The target is a bacterial pyridine nucleotide-disulphide oxidoreductase dimerisation domain-containing protein.

Target sequence: MAYTGLNEVEARRAGFHPVSGFVTVQSRATAYPGASPIHIRLVADRPTGRLLGAQMVGKEGAVGRTNVVAACLHRPTPLEELALMDLCYAPPFSPSWDPLHIAAQECLKKF

Starting nanobody binder, numbered sequentially along the chain: QVQLQESGGGLVQPGGSLRLSCAASGTTIKNRRVGWYRQAPGKERELVASINGYDKPWYAESVEGRFTISRDNVKNTLYLQMNSLKPEDTAMYYCRDFFTDSWGQGTQVTVSS

Backbone model:
């Protein structure tokens, strides 16, 4: 498991109002060999949409995507920004819709 | 370049209603988190309501059930419908676009008998 920031319990303890989105998606486009599932949980603050943390599990791409979230945590970042963030696209290594974009969108729907 | 302009404030009796508007220019509020803050004299600015890009609202406990936030993407305008107004709702109301971190100039709401 790779993780950064706060989980829901830690977020509540810190005085936030957490909401989580959880997805399981492929680490790369399914047309390419080596795609494997990546499980992503994003935690955000309900009033402001502030990204608070992430937990990820997968054979590939979990640590790298966790670092994207870690970079976003250096300042208050609305979850909407992650959902629209222009991330690197290289088809052998990522789908055209990044797993982080999908995870952010699913989390935004849970508010 | 980015501008947010509030309107619709005024003087109203307790129990009355007002509808605030926030017109955005220089940016689109579609798919963005936007919200309403208020600041009463001598108090800190507080978030009252917000709405995300999927139109999911959040409300502070003090206004839940009385205020409704909404958005018109065609007019690029954010609204706050305020019903059952109380004297403690008296404040300067500001809209904010969380994406650009932009604020309006504010519109005064005064609830008094």
């Amino acid at each position: 498991m790779a993780y950064t920031g706060l989980n829901e319990v830690e977020a509540r303890r810190a005085g936030f109002h957490p909401v989580s989105g959880f997805v399981t998606v492929q680490s790369r486009a399914t047309a390419y060999p080596g795609a494997s599932p990546i499980h992503i949980r994003l935690v955000a603050d309900r009033p402001t949409g502030r990204l608070l943390g992430a937990q990820m599990v997968g054979k590939e791409g979990a640590v790298g995507r966790t670092n994207v979230v870690a970079a976003c945590l250096h300042r208050p970042t609305p979850l909407e920004e992650l959902a629209l963030m222009d991330l690197c696209y290289a088809p052998p290594f990522s789908p055209s819709w990044d797993p982080l974009h999908i995870a952010a969108q699913e989390c935004l729907k849970k508010f | 370049q980015v501008q947010l302009q509030e309107s619709g404030g005024g003087l109203v009796q307790p129990g009355g209603s007002l509808r605030l508007s926030c017109a955005a220019s220089g940016t689109t509020i579609k798919n963005r988190r936007v919200g309403w803050y208020r600041q009463a004299p001598g108090k800190e600015r507080e978030l009252v309501a917000s709405i995300n890009g999927y139109d999911k609202p959040w409300y502070a406990e003090s206004v839940e059930g009385r205020f409704t936030i909404s958005r018109d993407n065609v007019k690029n305008t954010l609204y706050l419908q305020m019903n059952s107004l109380k004297p403690e709702d008296t404040a300067m109301y500001y809209c904010r676009d969380f994406f650009t971190d932009s604020w309006g100039q504010g519109t005064q709401v005064t609830v008094s008998s």

Every structure and outcome here is a computed prediction, not a laboratory measurement.

## Round 1

The binder's Tyr54, in CDR2, rests against target Gln105, Leu108 and Lys109. Does mutating tyrosine 54 to isoleucine make binding tighter than in the starting design?

Prediction: No, binding is essentially unchanged.

Isoleucine still reaches target Leu108 and Lys109, suggesting that a hydrophobic side chain suffices without a ring. The starting design remains the current lead.

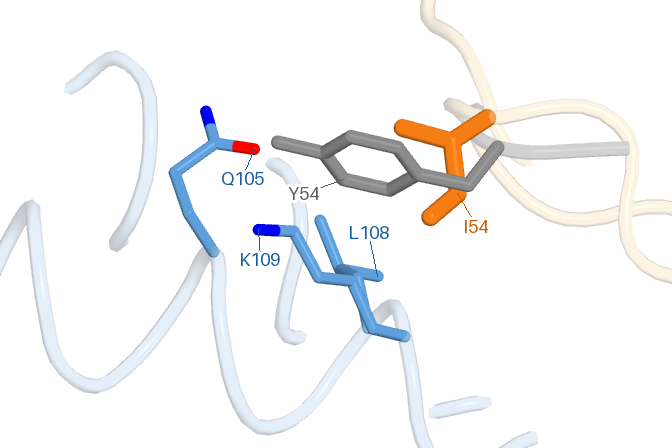
Tyrosine 54 to isoleucine beside Gln105, Leu108 and Lys109, with the old side chain gray, the new one orange and target residues blue. Only one of the repeated predictions is pictured each time, with dashes for its possible hydrogen bonds; the discussion ignores those that don't recur across predictions.

## Round 2

Asn52, also in CDR2, touches target Leu108 and hydrogen-bonds to its backbone. Is binding up, down or flat after asparagine 52 to glutamate?

Prediction: Down, sharply.

No reliable binding arrangement emerges. Glutamate probably cannot replace the amide as a hydrogen-bond donor.

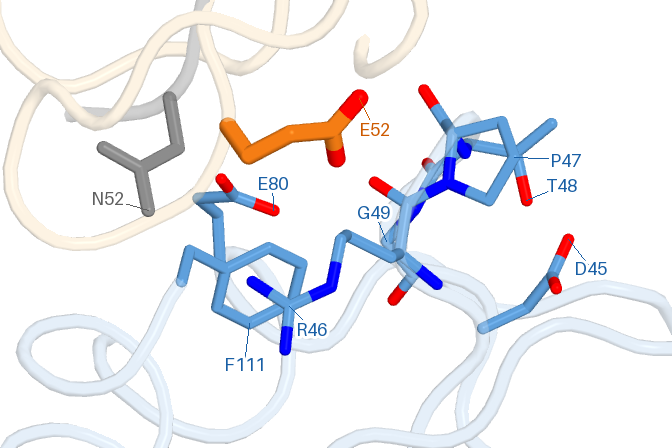
Asparagine 52 to glutamate, overlaid on the earlier pose near target Pro47, Glu80 and Phe111.

## Round 3

Ser50 hydrogen-bonds to the target's Pro47 backbone, while CDR3's Phe98 and Phe99 touch target Thr48 and Glu81 respectively. Do serine 50 to asparagine, phenylalanine 98 to tyrosine and phenylalanine 99 to tyrosine together improve on the current lead?

Prediction: No, binding declines steeply.

The binder's placement becomes uncertain. Crowding at position 50 is plausible, but no mutation is tested alone.

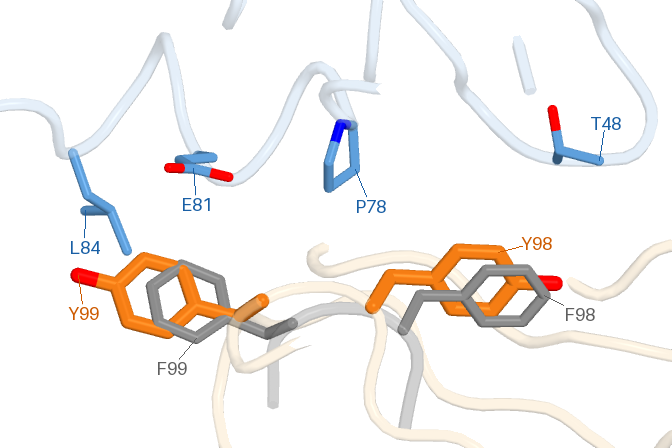
Phenylalanines 98 and 99 to tyrosine near target Thr48, Pro78, Glu81 and Leu84.

## Round 4

CDR1's Arg33 forms a salt bridge with target Glu80 and hydrogen-bonds to the Pro47 and Thr48 backbone. Does combining arginine 33 to leucine, tyrosine 54 to alanine and phenylalanine 98 to tyrosine strengthen the hold?

Prediction: No, binding gets weaker.

The binder shifts. Leu33 lacks arginine's side-chain bonds, Ala54 makes no lasting contact, and Tyr98 touches target Thr48 and Gly49. The losses probably outweigh the gains.

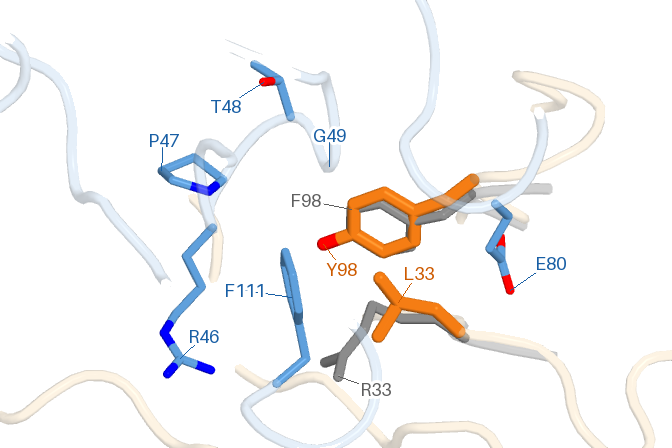
Arginine 33 to leucine and phenylalanine 98 to tyrosine near target Thr48, Gly49 and Glu80, with the old binder overlaid on the new pose.

## Round 5

Arg33 also lies against target Thr48, Gly49 and Phe111. With arginine 33 to histidine, phenylalanine 98 to tryptophan and phenylalanine 99 to tyrosine, does the binder bind more tightly?

Prediction: No, binding is weaker.

The binder shifts again. Trp98 spreads across target Thr48, Gly49, Glu80, Leu108 and Phe111, leaving His33 only Phe111, while Tyr99 meets Glu80 and Leu84. Tryptophan may be displacing its neighbor, though the mutations cannot be separated.

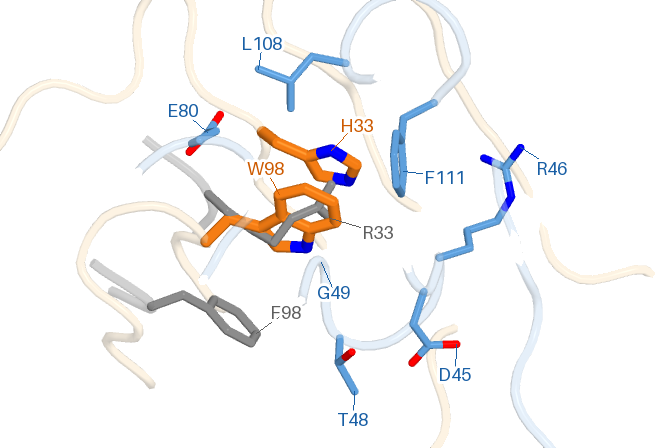
Arginine 33 to histidine and phenylalanine 98 to tryptophan near target Thr48, Glu80 and Phe111.

## Round 6

Arg33 links the target's Pro47 loop to Glu80. Where does binding go after arginine 33 to serine: up, down or flat?

Prediction: Far down.

No dependable pose is found. Serine is probably too short to span both sites.

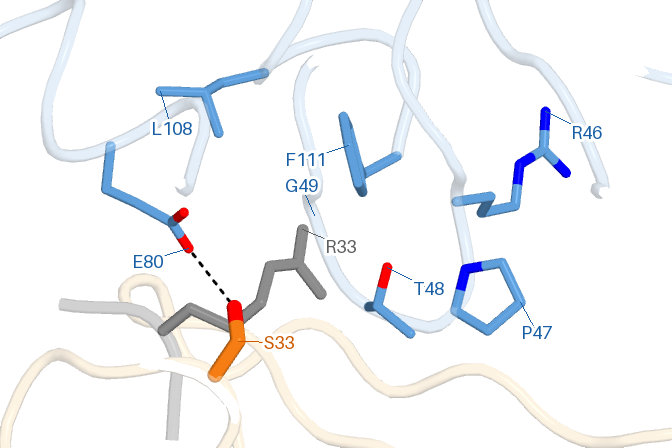
Arginine 33 to serine near target Pro47, Thr48 and Glu80.

## Round 7

Tyr54 covers the target helix at Gln105, Leu108 and Lys109. Compared with the current lead, does tyrosine 54 to glutamine improve binding?

Prediction: No, binding declines.

Glutamine only grazes those residues, and the binder's Asn52 loses its hydrogen bond to target Leu108. A polar amide seems a poor match for this greasy patch.

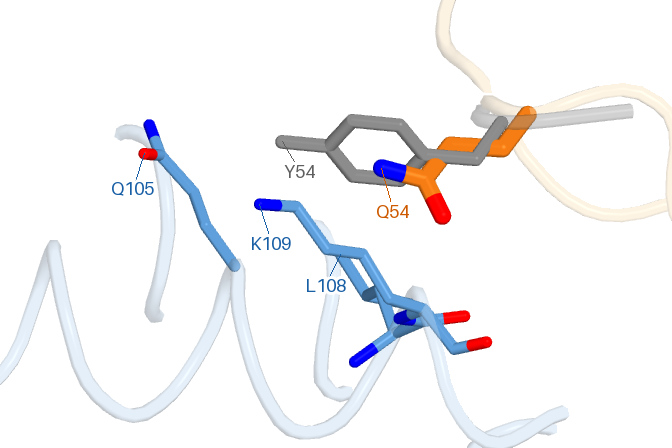
Tyrosine 54 to glutamine beside target Gln105, Leu108 and Lys109.

## Round 8

Lys56, in CDR2, leans on target Phe111. Do serine 50 to glutamate, tyrosine 54 to leucine and lysine 56 to tyrosine strengthen the binder's grip?

Prediction: No, binding gets much weaker.

The complex has no trustworthy arrangement. A large, charged residue replacing Ser50 against the target backbone is one suspect among the mutations.

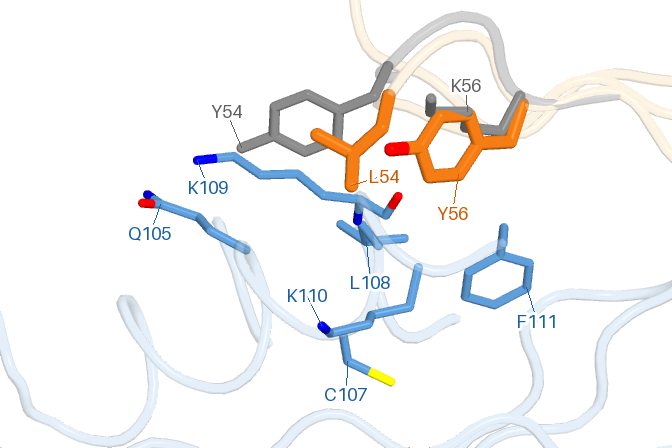
Tyrosine 54 to leucine and lysine 56 to tyrosine, overlaid on the earlier pose near target Leu108, Lys109 and Phe111.

## Round 9

Tyr54's target neighbors include the positively charged Lys109. Does the tyrosine 54 to glutamate variant bind more tightly than the current lead?

Prediction: No, binding is far weaker.

Glu54 makes no stable contact, and Asn52 again loses its bond to target Leu108. Hydrophobic coverage apparently matters more here than an opposite charge.

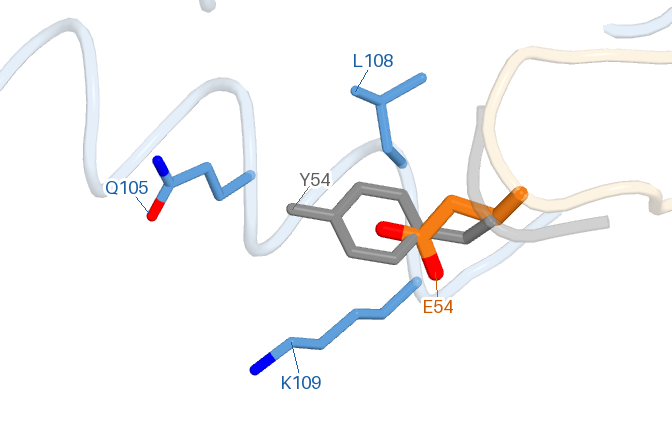
Tyrosine 54 to glutamate beside target Gln105, Leu108 and Lys109.

## Round 10

Trp58, in CDR2, lies against target Arg46 and Pro47. Up, down or flat after tryptophan 58 to glutamate?

Prediction: Down, by a lot.

No convincing pose remains. Attraction to target Arg46 seemingly cannot replace the broad ring.

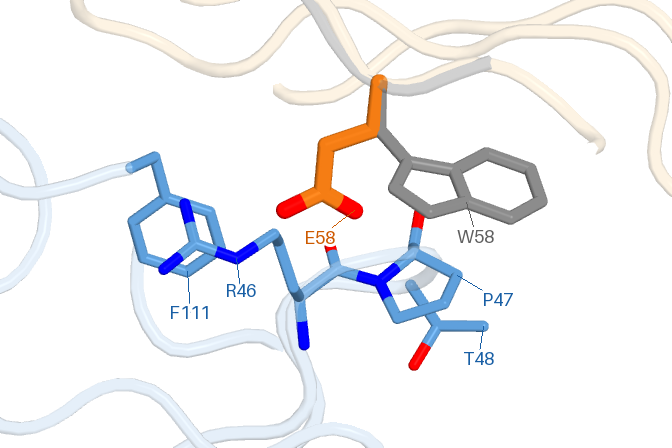
Tryptophan 58 to glutamate, overlaid on the earlier pose near target Arg46 and Pro47.

## Round 11

Trp58 offers those same target residues a largely nonpolar face. Is binding improved by tryptophan 58 to leucine?

Prediction: No, binding declines severely.

The pose is again unresolved. Hydrophobicity alone seems insufficient, since arginine and proline both stack well on flat aromatic rings.

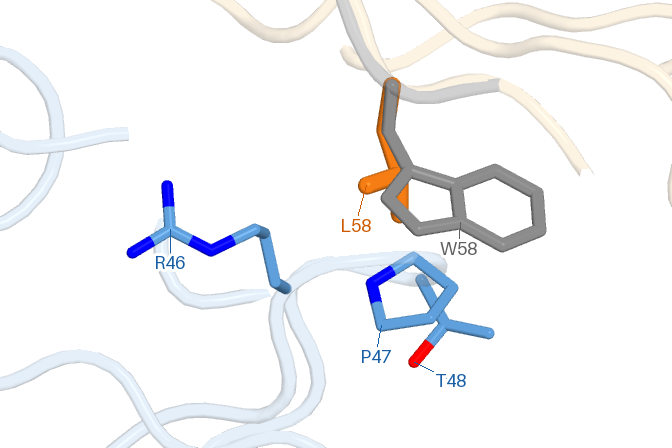
Tryptophan 58 to leucine, overlaid on the earlier pose near target Arg46 and Pro47.

## Round 12

Phe99 touches only target Glu81. Does phenylalanine 99 to asparagine strengthen the hold?

Prediction: Yes, it strengthens binding.

Asn99 merely brushes target Pro78, Glu80 and Glu81. Elsewhere, Gly53's backbone gains a hydrogen bond to target Glu80, and Arg33 trades its bond to Pro47 for one to Phe111. A smaller, polar residue may let the binder settle beside this acidic patch. This variant becomes the current lead.

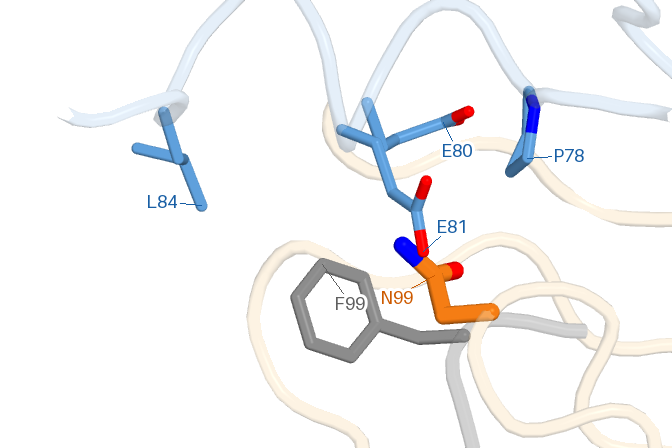
Phenylalanine 99 to asparagine near target Pro78, Glu80 and Glu81.

## Round 13

Arg33 still pairs with target Glu80, but sits near the like-charged target Arg46. Does arginine 33 to histidine give tighter binding than the current lead?

Prediction: Yes, it binds more tightly.

His33 hydrogen-bonds to target Glu80 and the backbone of Pro47 and Gly49, probably keeping the bridge while easing repulsion. Unlike round 5, it has Phe98 and Asn99 for company. The mutation joins the current lead.

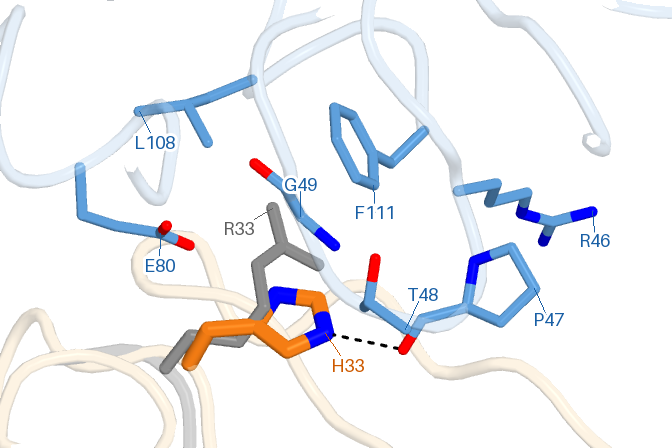
Arginine 33 to histidine near target Arg46, Pro47, Gly49 and Glu80.

## Round 14

Ser50 still hydrogen-bonds to the target's Pro47 backbone. Is binding up, down or flat after serine 50 to valine?

Prediction: Steeply down.

No credible pose appears. Valine lacks the hydroxyl, and its branching may crowd the target loop.

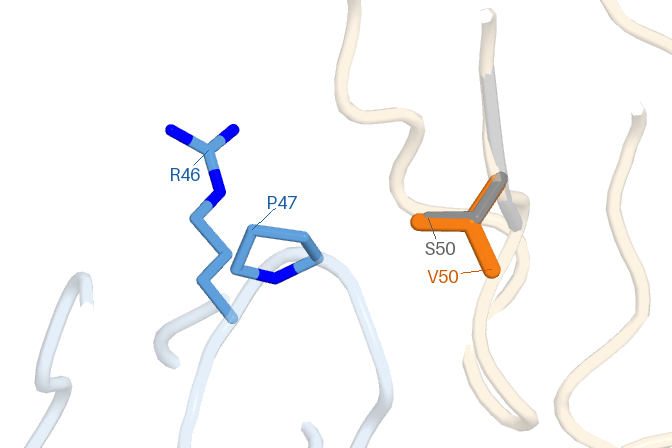
Serine 50 to valine, overlaid on the earlier pose near target Arg46 and Pro47.

## Round 15

Tyr54 now touches target Leu108 and Lys109. Does tyrosine 54 to isoleucine improve on the current lead?

Prediction: No, binding is on a par.

Isoleucine keeps both contacts, which likely explains the tie. The current lead retains tyrosine.

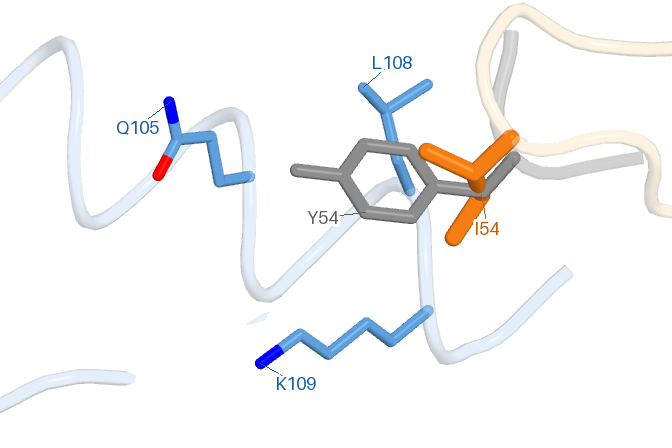
Tyrosine 54 to isoleucine beside target Gln105, Leu108 and Lys109.

## Round 16

His33 bridges the target's Pro47 loop and Glu80, Tyr54 covers target Leu108, and Phe98 meets target Thr48. Do histidine 33 to serine, tyrosine 54 to glycine and phenylalanine 98 to leucine strengthen binding?

Prediction: No, binding gets far weaker.

The binder finds no clear placement. Every side chain shrinks, and round 6 suggests Ser33 could be enough to explain it.

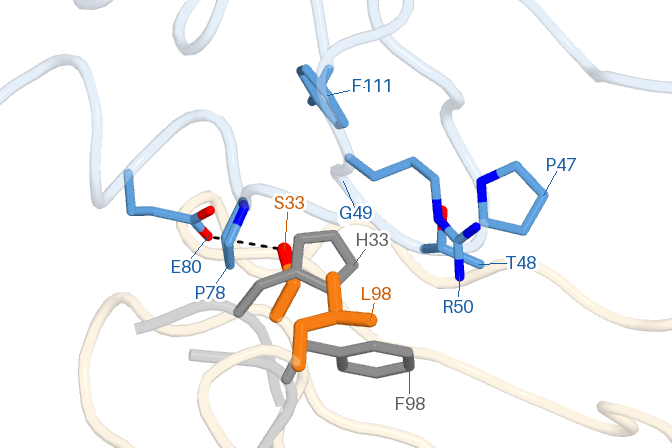
Histidine 33 to serine and phenylalanine 98 to leucine near target Thr48, Gly49 and Glu80.

## Round 17

CDR1's Arg32 grazes target Glu80, Tyr54 touches target Leu108 and Lys109, and Lys56 rests on target Lys109 and Phe111. With arginine 32 to histidine, tyrosine 54 to isoleucine and lysine 56 to arginine, is binding tighter?

Prediction: Yes, it is tighter.

His32 and Ile54 keep their predecessors' contacts. Arg56 adds a hydrogen bond to the target's Lys109 backbone, and His33 adds one to target Thr48. Isoleucine alone made no difference, so the gain may involve Arg56, His32 or the combination. All three mutations carry forward.

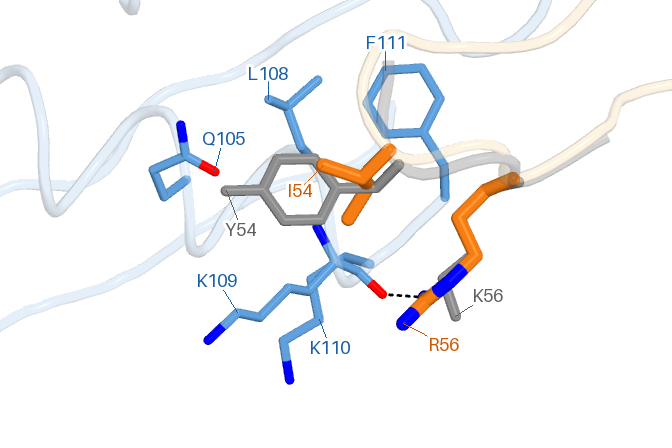
Lysine 56 to arginine and tyrosine 54 to isoleucine near target Leu108, Lys109 and Phe111.

## What the target wants

The best design carries His32, His33, Ile54, Arg56 and Asn99, and is predicted to bind far better than the start.

Final sequence: QVQLQESGGGLVQPGGSLRLSCAASGTTIKNHHVGWYRQAPGKERELVASINGIDRPWYAESVEGRFTISRDNVKNTLYLQMNSLKPEDTAMYYCRDFNTDSWGQGTQVTVSS

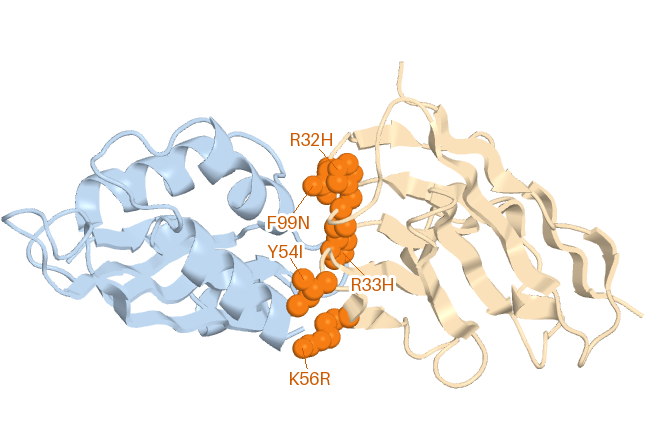
The final complex, with the target pale blue, the binder pale orange and mutated side chains as orange spheres.

The predictions favor a hydrogen-bonding bridge at binder position 33, with histidine joining the target's Pro47 loop to Glu80. They favor keeping small, polar Ser50 and aromatic Trp58 against that loop, Phe98 on target Thr48, and Asn52 bonded to the target's Leu108 backbone.

Position 54 prefers hydrophobic bulk, tyrosine or isoleucine, over target Leu108 and Lys109. Asparagine suits position 99 beside the target's acidic patch, while Arg56 and His32 are supported only in combination.

The predictions argue against serine at 33, valine at 50, glutamine at 54, leucine at 58, and glutamate at 52, 54 or 58, even where a positive target residue lies close by.